Scientist: The surface our nanobody covers is a patch of beta strands and adjoining loops on a DUF2187 domain-containing protein from Ligilactobacillus.

The target is: MKALDVYYLAFKDVTCVTVPSLKFKVGQKIKDSQGDIFEIKSLSTFSGLKARKDVVNLIVQGKFEGDTVNLVEL

The starting binder is: QVQLVESGGGLVQAGGSLRLSCAASGLTVSNYALGWFRQAPGKEREFVAAILVYGILEYADSVKGRFTISRDNSKNTQYLQMNSLKPEDTAVYYCAAERYVPSSSGRSQVYWGQGTQVTVSS

The predicted pose of the binder on its target:
Amino acid sequence: MKALDVYYLAFKDVTCVTVPSLKFKVGQKIKDSQGDIFEIKSLSTFSGLKARKDVVNLIVQGKFEGDTVNLVEL
Amino acid sequence: QVQLVESGGGLVQAGGSLRLSCAASGLTVSNYALGWFRQAPGKEREFVAAILVYGILEYADSVKGRFTISRDNSKNTQYLQMNSLKPEDTAVYYCAAERYVPSSSGRSQVYWGQGTQVTVSS
Repeated sequence: MKALDVYYLAFKDVTCVTVPSLKFKVGQKIKDSQGDIFEIKSLSTFSGLKARKDVVNLIVQGKFEGDTVNLVEL
Repeated sequence: QVQLVESGGGLVQAGGSLRLSCAASGLTVSNYALGWFRQAPGKEREFVAAILVYGILEYADSVKGRFTISRDNSKNTQYLQMNSLKPEDTAVYYCAAERYVPSSSGRSQVYWGQGTQVTVSS
């Protein structure tokens, strides 16, 4: 699926991957555009009356490249 | 010209509290990921706390429940409230800021303060 935003932060070596899907859970593995595999370390959602309820932020360790997110099955 | 200036460090008894401040100039803190790191003598610098994109808060496991990072955009300042301090929290504490850059936009730069000493006596 396509991410809405992908922000890498060097000071913590983490990437915030924003996706329009609630299917992701902490501990699952996702794959970036290069085929590299990342574990979801934490999730956060947007809050407020007008916040999108179908969007989550995934936090992964390392630099997640591109805007294509694939859940790793198995 | 970006400058981050830490204050609020000092000597405190175990179980005590301190509040660190990091005043920024030359950048607007609301456009940056913000963080605190610490380094004890002979150890590598370690992560303590961060405010990431969209206000996401992250903490090192060793400080969860005791430390709180916050930001005051009107004062262009970030804070680290440290409660229930332990001797193992003794370190030089550094604030950091990194501009949000979409991964497709290329390079980002991390700015660091000069550090403030926190000493927790038993």

What does that surface offer?

Colleague: The target presents Y7, L9 and F11 for nonpolar packing, along with charged D5 and K12. All structures and binding changes here come from computation, not measurement. Numbering is sequential along each chain, rather than by an antibody scheme.

Scientist: Were the binder to carry Y54N/S103I, how would it fare against the starting design?

Colleague: Far worse, by prediction. In CDR2, Y54 hydrogen-bonds to target D5 and rests against F46, while S103 in CDR3 pairs backbones with target V6. The mutant has no reliable pose, and neither substitution can be blamed alone.

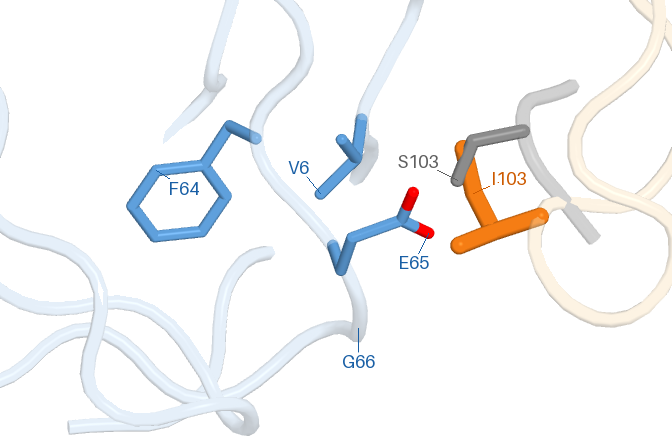
S103I is shown with target V6, F64, E65 and G66, with the old side chain gray, the new one orange and target residues blue. Only one of the repeated predictions is pictured each time, with dashes for its possible hydrogen bonds; the text goes by what most predictions agree on, which may be fewer bonds.

Scientist: After P102L, how well does it bind?

Colleague: Less well than before, the predictions say. This CDR3 proline only grazes target V6 and Y7, so its contacts hardly explain why the mutant's placement becomes uncertain.

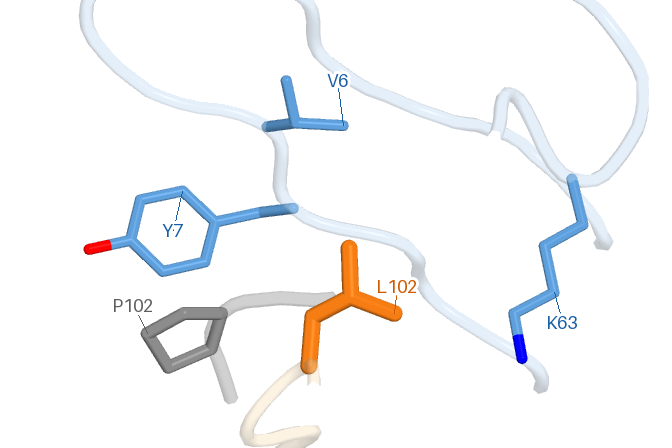
P102L is overlaid on the earlier pose, beside target V6, Y7 and K63.

Scientist: Up, down or flat: how does A33V/S103W affect binding?

Colleague: Down, as modelled. V33 in CDR1 still meets target L9 and F11. W103 keeps the backbone bond to target V6 and adds packing from A3 through V6 and on D67. However, binder A50 loses target F11, and binder L52 loses both L9 and F11, which may outweigh the gains.

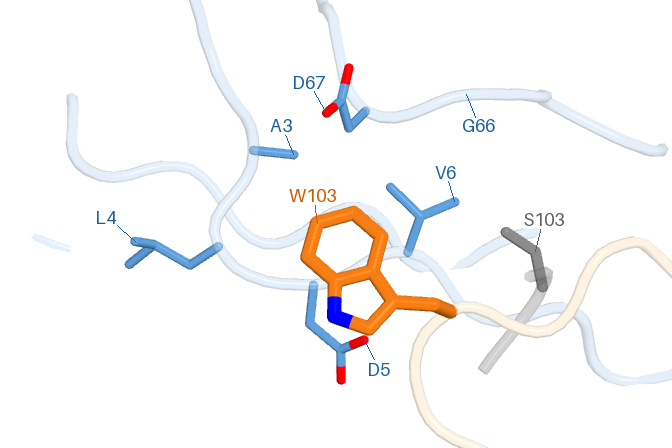
S103W is shown with target A3, L4, D5, V6 and D67.

Scientist: How would Y54G fare against the starting design?

Colleague: It is expected to bind worse. Glycine has neither the hydroxyl for target D5 nor the ring for F46, and it may loosen CDR2. No dependable pose emerges to tell these effects apart.

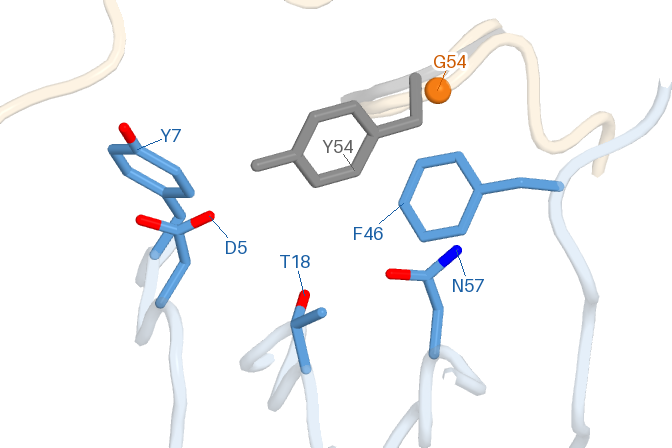
Y54G is overlaid on the earlier pose, near target D5, F46 and N57.

Scientist: With I56K, how well does it bind?

Colleague: Far less well in the prediction, with no settled placement. I56 in CDR2 lies against target N57 and I59. Lysine probably puts a charge where a branched, nonpolar side chain fits better.

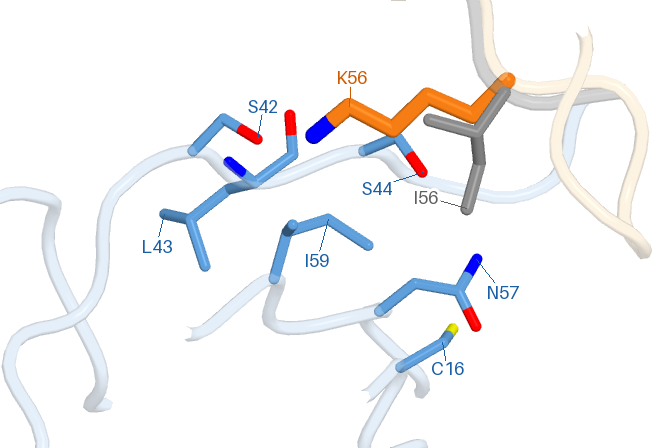
I56K is overlaid on the earlier pose, near target S44, N57 and I59.

Scientist: Up, down or flat for L34V?

Colleague: Predicted binding is flat. Leucine and valine alike only brush target F11 from this CDR1 position, so little changes at the interface. The substitution is not kept.

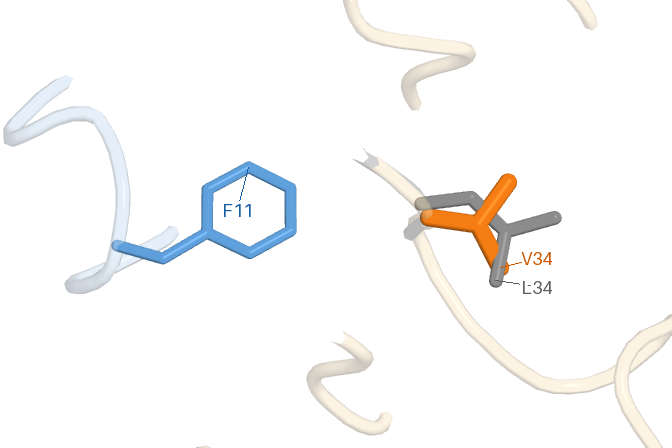
L34V is shown with target F11.

Scientist: Were that position changed by L34D, how would the binder fare?

Colleague: Worse than the starting design, by prediction, and its pose is uncertain. Since valine is tolerated and target contact is minimal, position 34 may support the nanobody's own hydrophobic core, where a charge is costly.

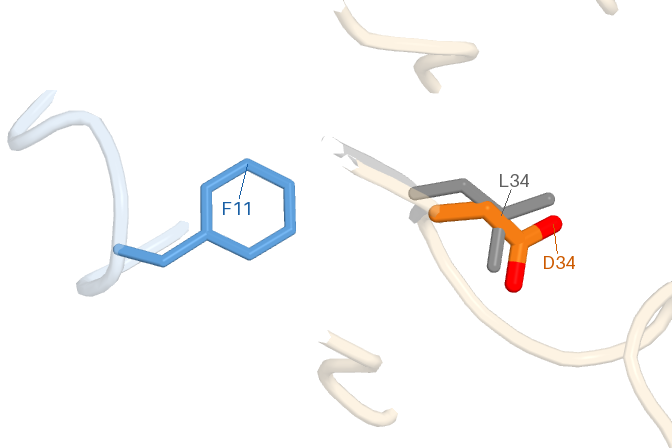
L34D is shown with target F11.

Scientist: After V29I/P102R, how well does it bind?

Colleague: Better than before, as computed, and this becomes the best design so far. Where proline scarcely reaches the target, R102 forms a salt bridge with its D5 and lies against its Y7, though binder Y100 loses target L9. Position 29 in CDR1 has no consistent contact either way. Arginine is the plausible contributor, but the substitutions arrive together.

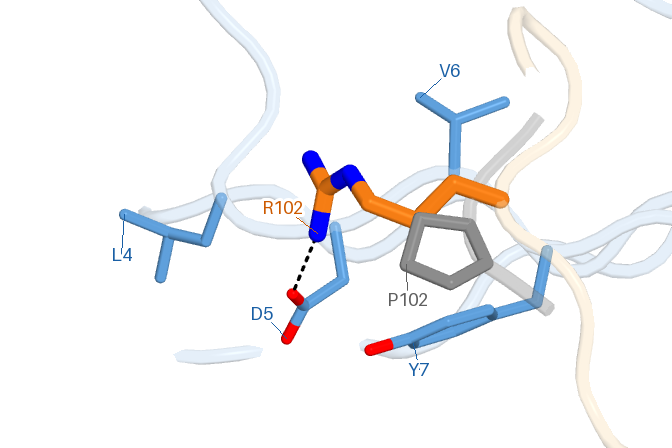
P102R is shown with target L4, D5, V6 and Y7.

Scientist: From that design, is A33T/R102L up, down or flat?

Colleague: Sharply down in the prediction, with no trustworthy pose. Leucine cannot keep the salt bridge to target D5, and threonine brings bulk and a hydroxyl beside target L9 and F11. Either could hurt.

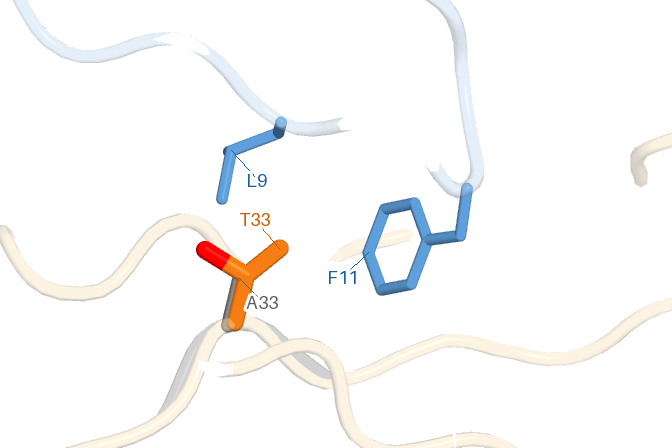
A33T is overlaid on the earlier pose, beside target L9 and F11.

Scientist: How would R102Y alone compare with the best design so far?

Colleague: It is predicted to be far worse, and cannot be placed reliably. Tyrosine is large but lacks the positive charge that complements target D5. Together with the leucine mutants, this suggests that bulk alone does not serve position 102.

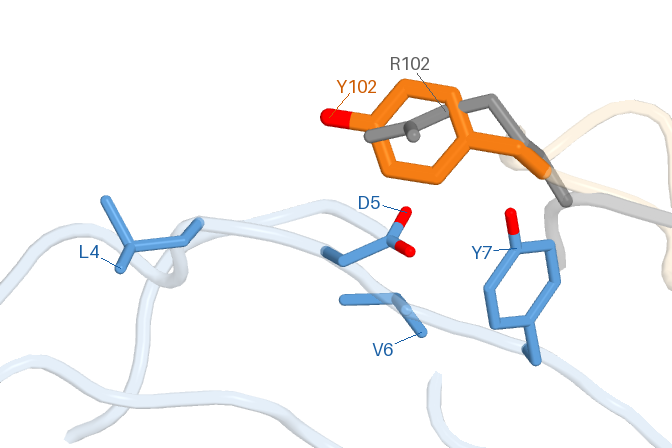
R102Y is shown with target L4, D5, V6 and Y7.

Scientist: After L34F/A50V/E58N, how well does it bind?

Colleague: Much less well, as modelled, with the pose unresolved. E58 in CDR2 makes a salt bridge to target K12 and a hydrogen bond to S42, and asparagine gives up that charge. The larger side chains at binder positions 34 and 50 might also crowd the nanobody core or target F11.

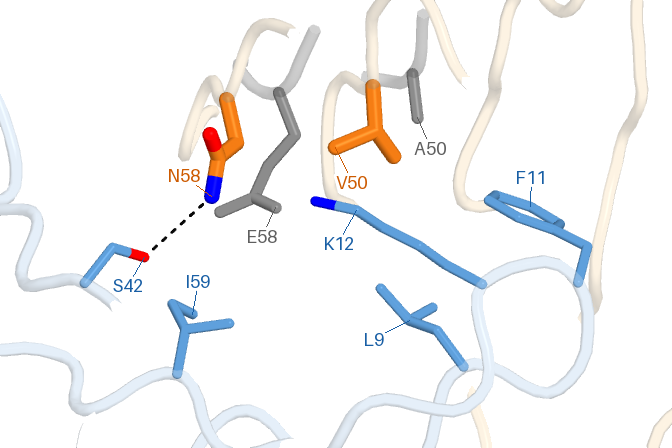
E58N and A50V are shown with target L9, F11, K12 and S42.

Scientist: Which way does L52N/V101F move binding?

Colleague: Far down, by prediction, leaving no clear pose. L52 in CDR2 covers target L9 and F11, a greasy surface that probably suits asparagine poorly. V101 in CDR3 pairs its backbone with target Y8, which a bulky ring might disturb indirectly.

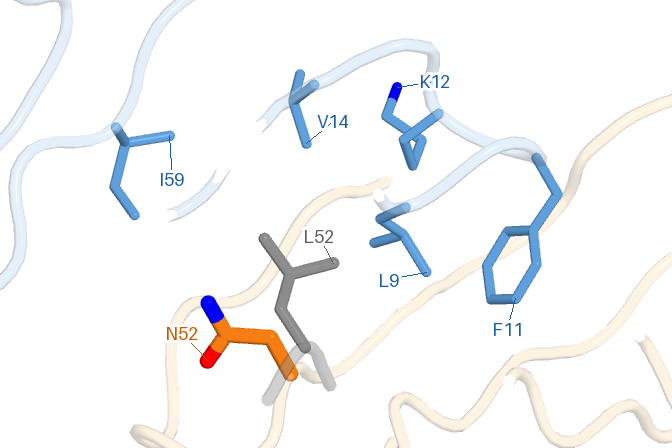
L52N is shown with target L9, F11, V14 and I59.

Scientist: Were the binder to carry Y54N/I56D/E58R, how would it fare?

Colleague: The expectation is far worse, with no convincing placement. CDR2 gives up the tyrosine that meets target D5 and F46, and the isoleucine against target S44, N57 and I59. It also reverses the charge facing target K12. Any of these could contribute.

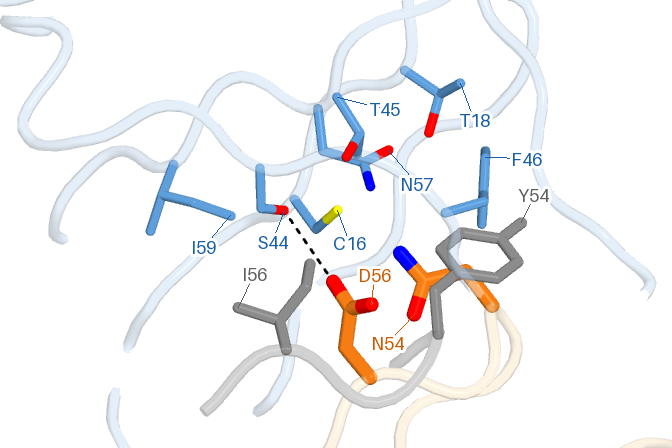
Y54N and I56D are shown with target S44, F46, N57 and I59.

Scientist: After L52G/I56G/E98P, how well does it bind?

Colleague: Far less well, as computed, and the pose is doubtful. The glycines remove nonpolar packing from CDR2. E98 in CDR3 lies along target L9, A10 and F11 and hydrogen-bonds to the backbone of A10 and F11, which proline's side chain cannot do. The effects cannot be separated.

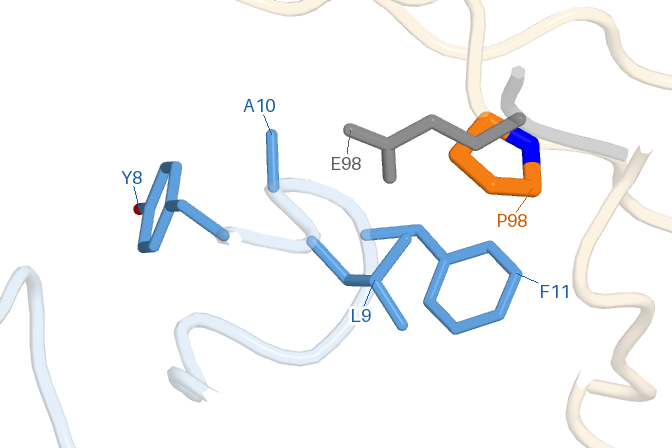
E98P is overlaid on the earlier pose, beside target Y8, L9, A10 and F11.

Scientist: Up, down or flat for Y100L?

Colleague: Predicted binding is up, and the substitution carries forward. Both side chains sit against target Y7 from CDR3, so this contact apparently needs neither a ring nor a hydroxyl. The contacts do not reveal why leucine does better.

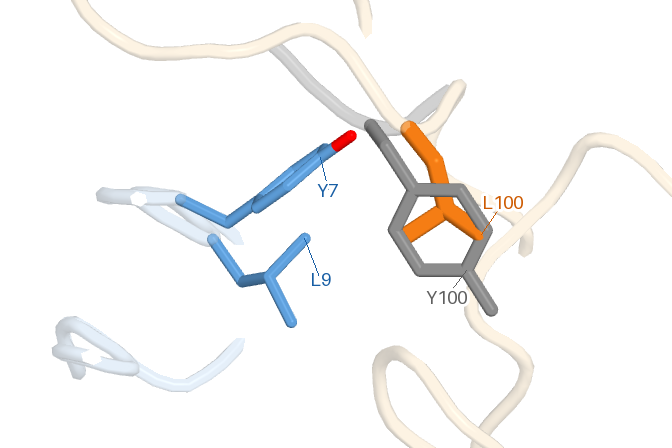
Y100L is shown with target Y7 and L9.

Scientist: How would A33E/A96T/V110L fare against that design?

Colleague: Far worse, the predictions indicate, with no secure pose. A33 in CDR1 and A96 and V110 in CDR3 all touch target F11. Enlarging them, while adding a charge and a hydroxyl, probably spoils the fit around its nonpolar ring.

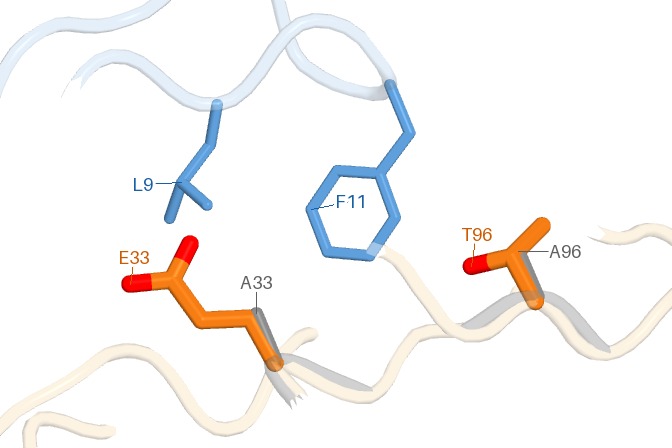
A33E and A96T are overlaid on the earlier pose, beside target L9 and F11.

Scientist: After S105E/R107P/Q109T, how well does it bind?

Colleague: Better than before, by prediction, so all three join the best design so far. None of these CDR3 positions holds a steady target contact before or after, so contacts do not explain the gain. An effect on loop shape or overall charge is possible.

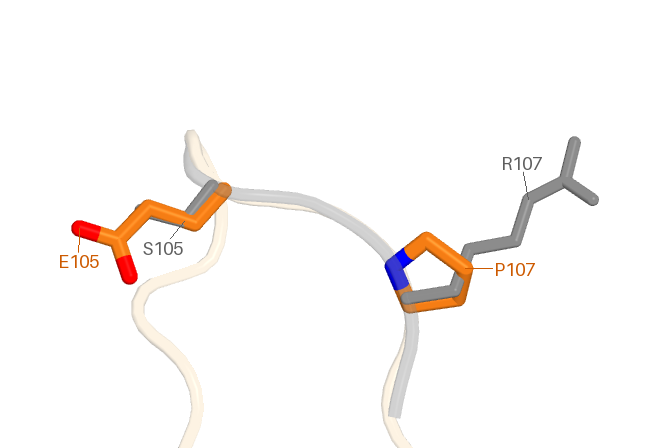
S105E and R107P are shown, with no target residue near enough to draw.

Scientist: Up, down or flat for A96W?

Colleague: Steeply down, as modelled. Tryptophan still touches target F11, and binder F47 now does too, but binder A33 and E98 lose their packing against it, and E58 its packing against target K12. The large ring seems to rearrange a pocket that alanine leaves intact.

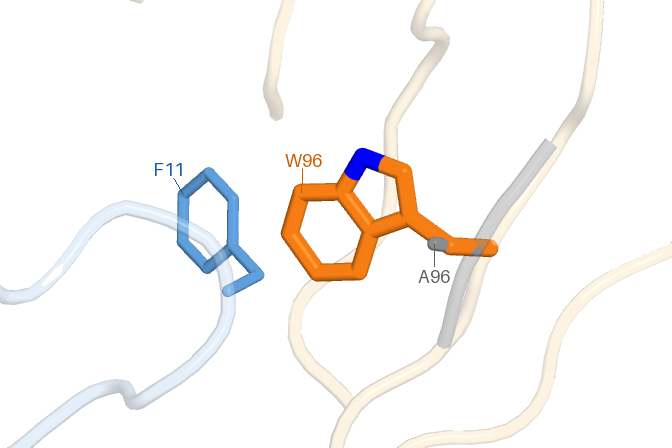
A96W is shown with target F11.

Scientist: Which design is best overall?

Colleague: The one carrying V29I/Y100L/P102R/S105E/R107P/Q109T. It is predicted to bind far better than the start, and its interface is modelled with confidence.

Its sequence is: QVQLVESGGGLVQAGGSLRLSCAASGLTISNYALGWFRQAPGKEREFVAAILVYGILEYADSVKGRFTISRDNSKNTQYLQMNSLKPEDTAVYYCAAERLVRSSEGPSTVYWGQGTQVTVSS

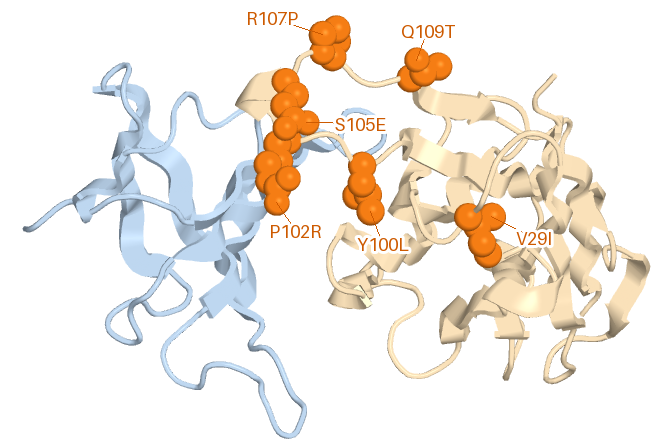
The whole final complex is shown with the target pale blue, the binder pale orange and side chains that differ from the start as orange spheres.

Scientist: What does this target want from a binder?

Colleague: The predictions favor a largely nonpolar pocket around target F11, extending over L9. The binder builds it from small A33, A50 and A96 and hydrophobic F37, L52 and V110, with E98 bonding to the nearby target backbone. In CDR2, they favor tyrosine at 54 for target D5 and F46, and a nonpolar side chain at 56. An acid at 58 complements target K12, though no mutant isolates its contribution.

In CDR3, they favor leucine at 100 against target Y7 and arginine at 102 against target D5 and Y7, with S103 pairing backbones with target V6. They argue against crowding the F11 pocket, placing a charge at binder position 34 or 56, stripping the side chain from 54, or trading R102 for an uncharged, bulky residue.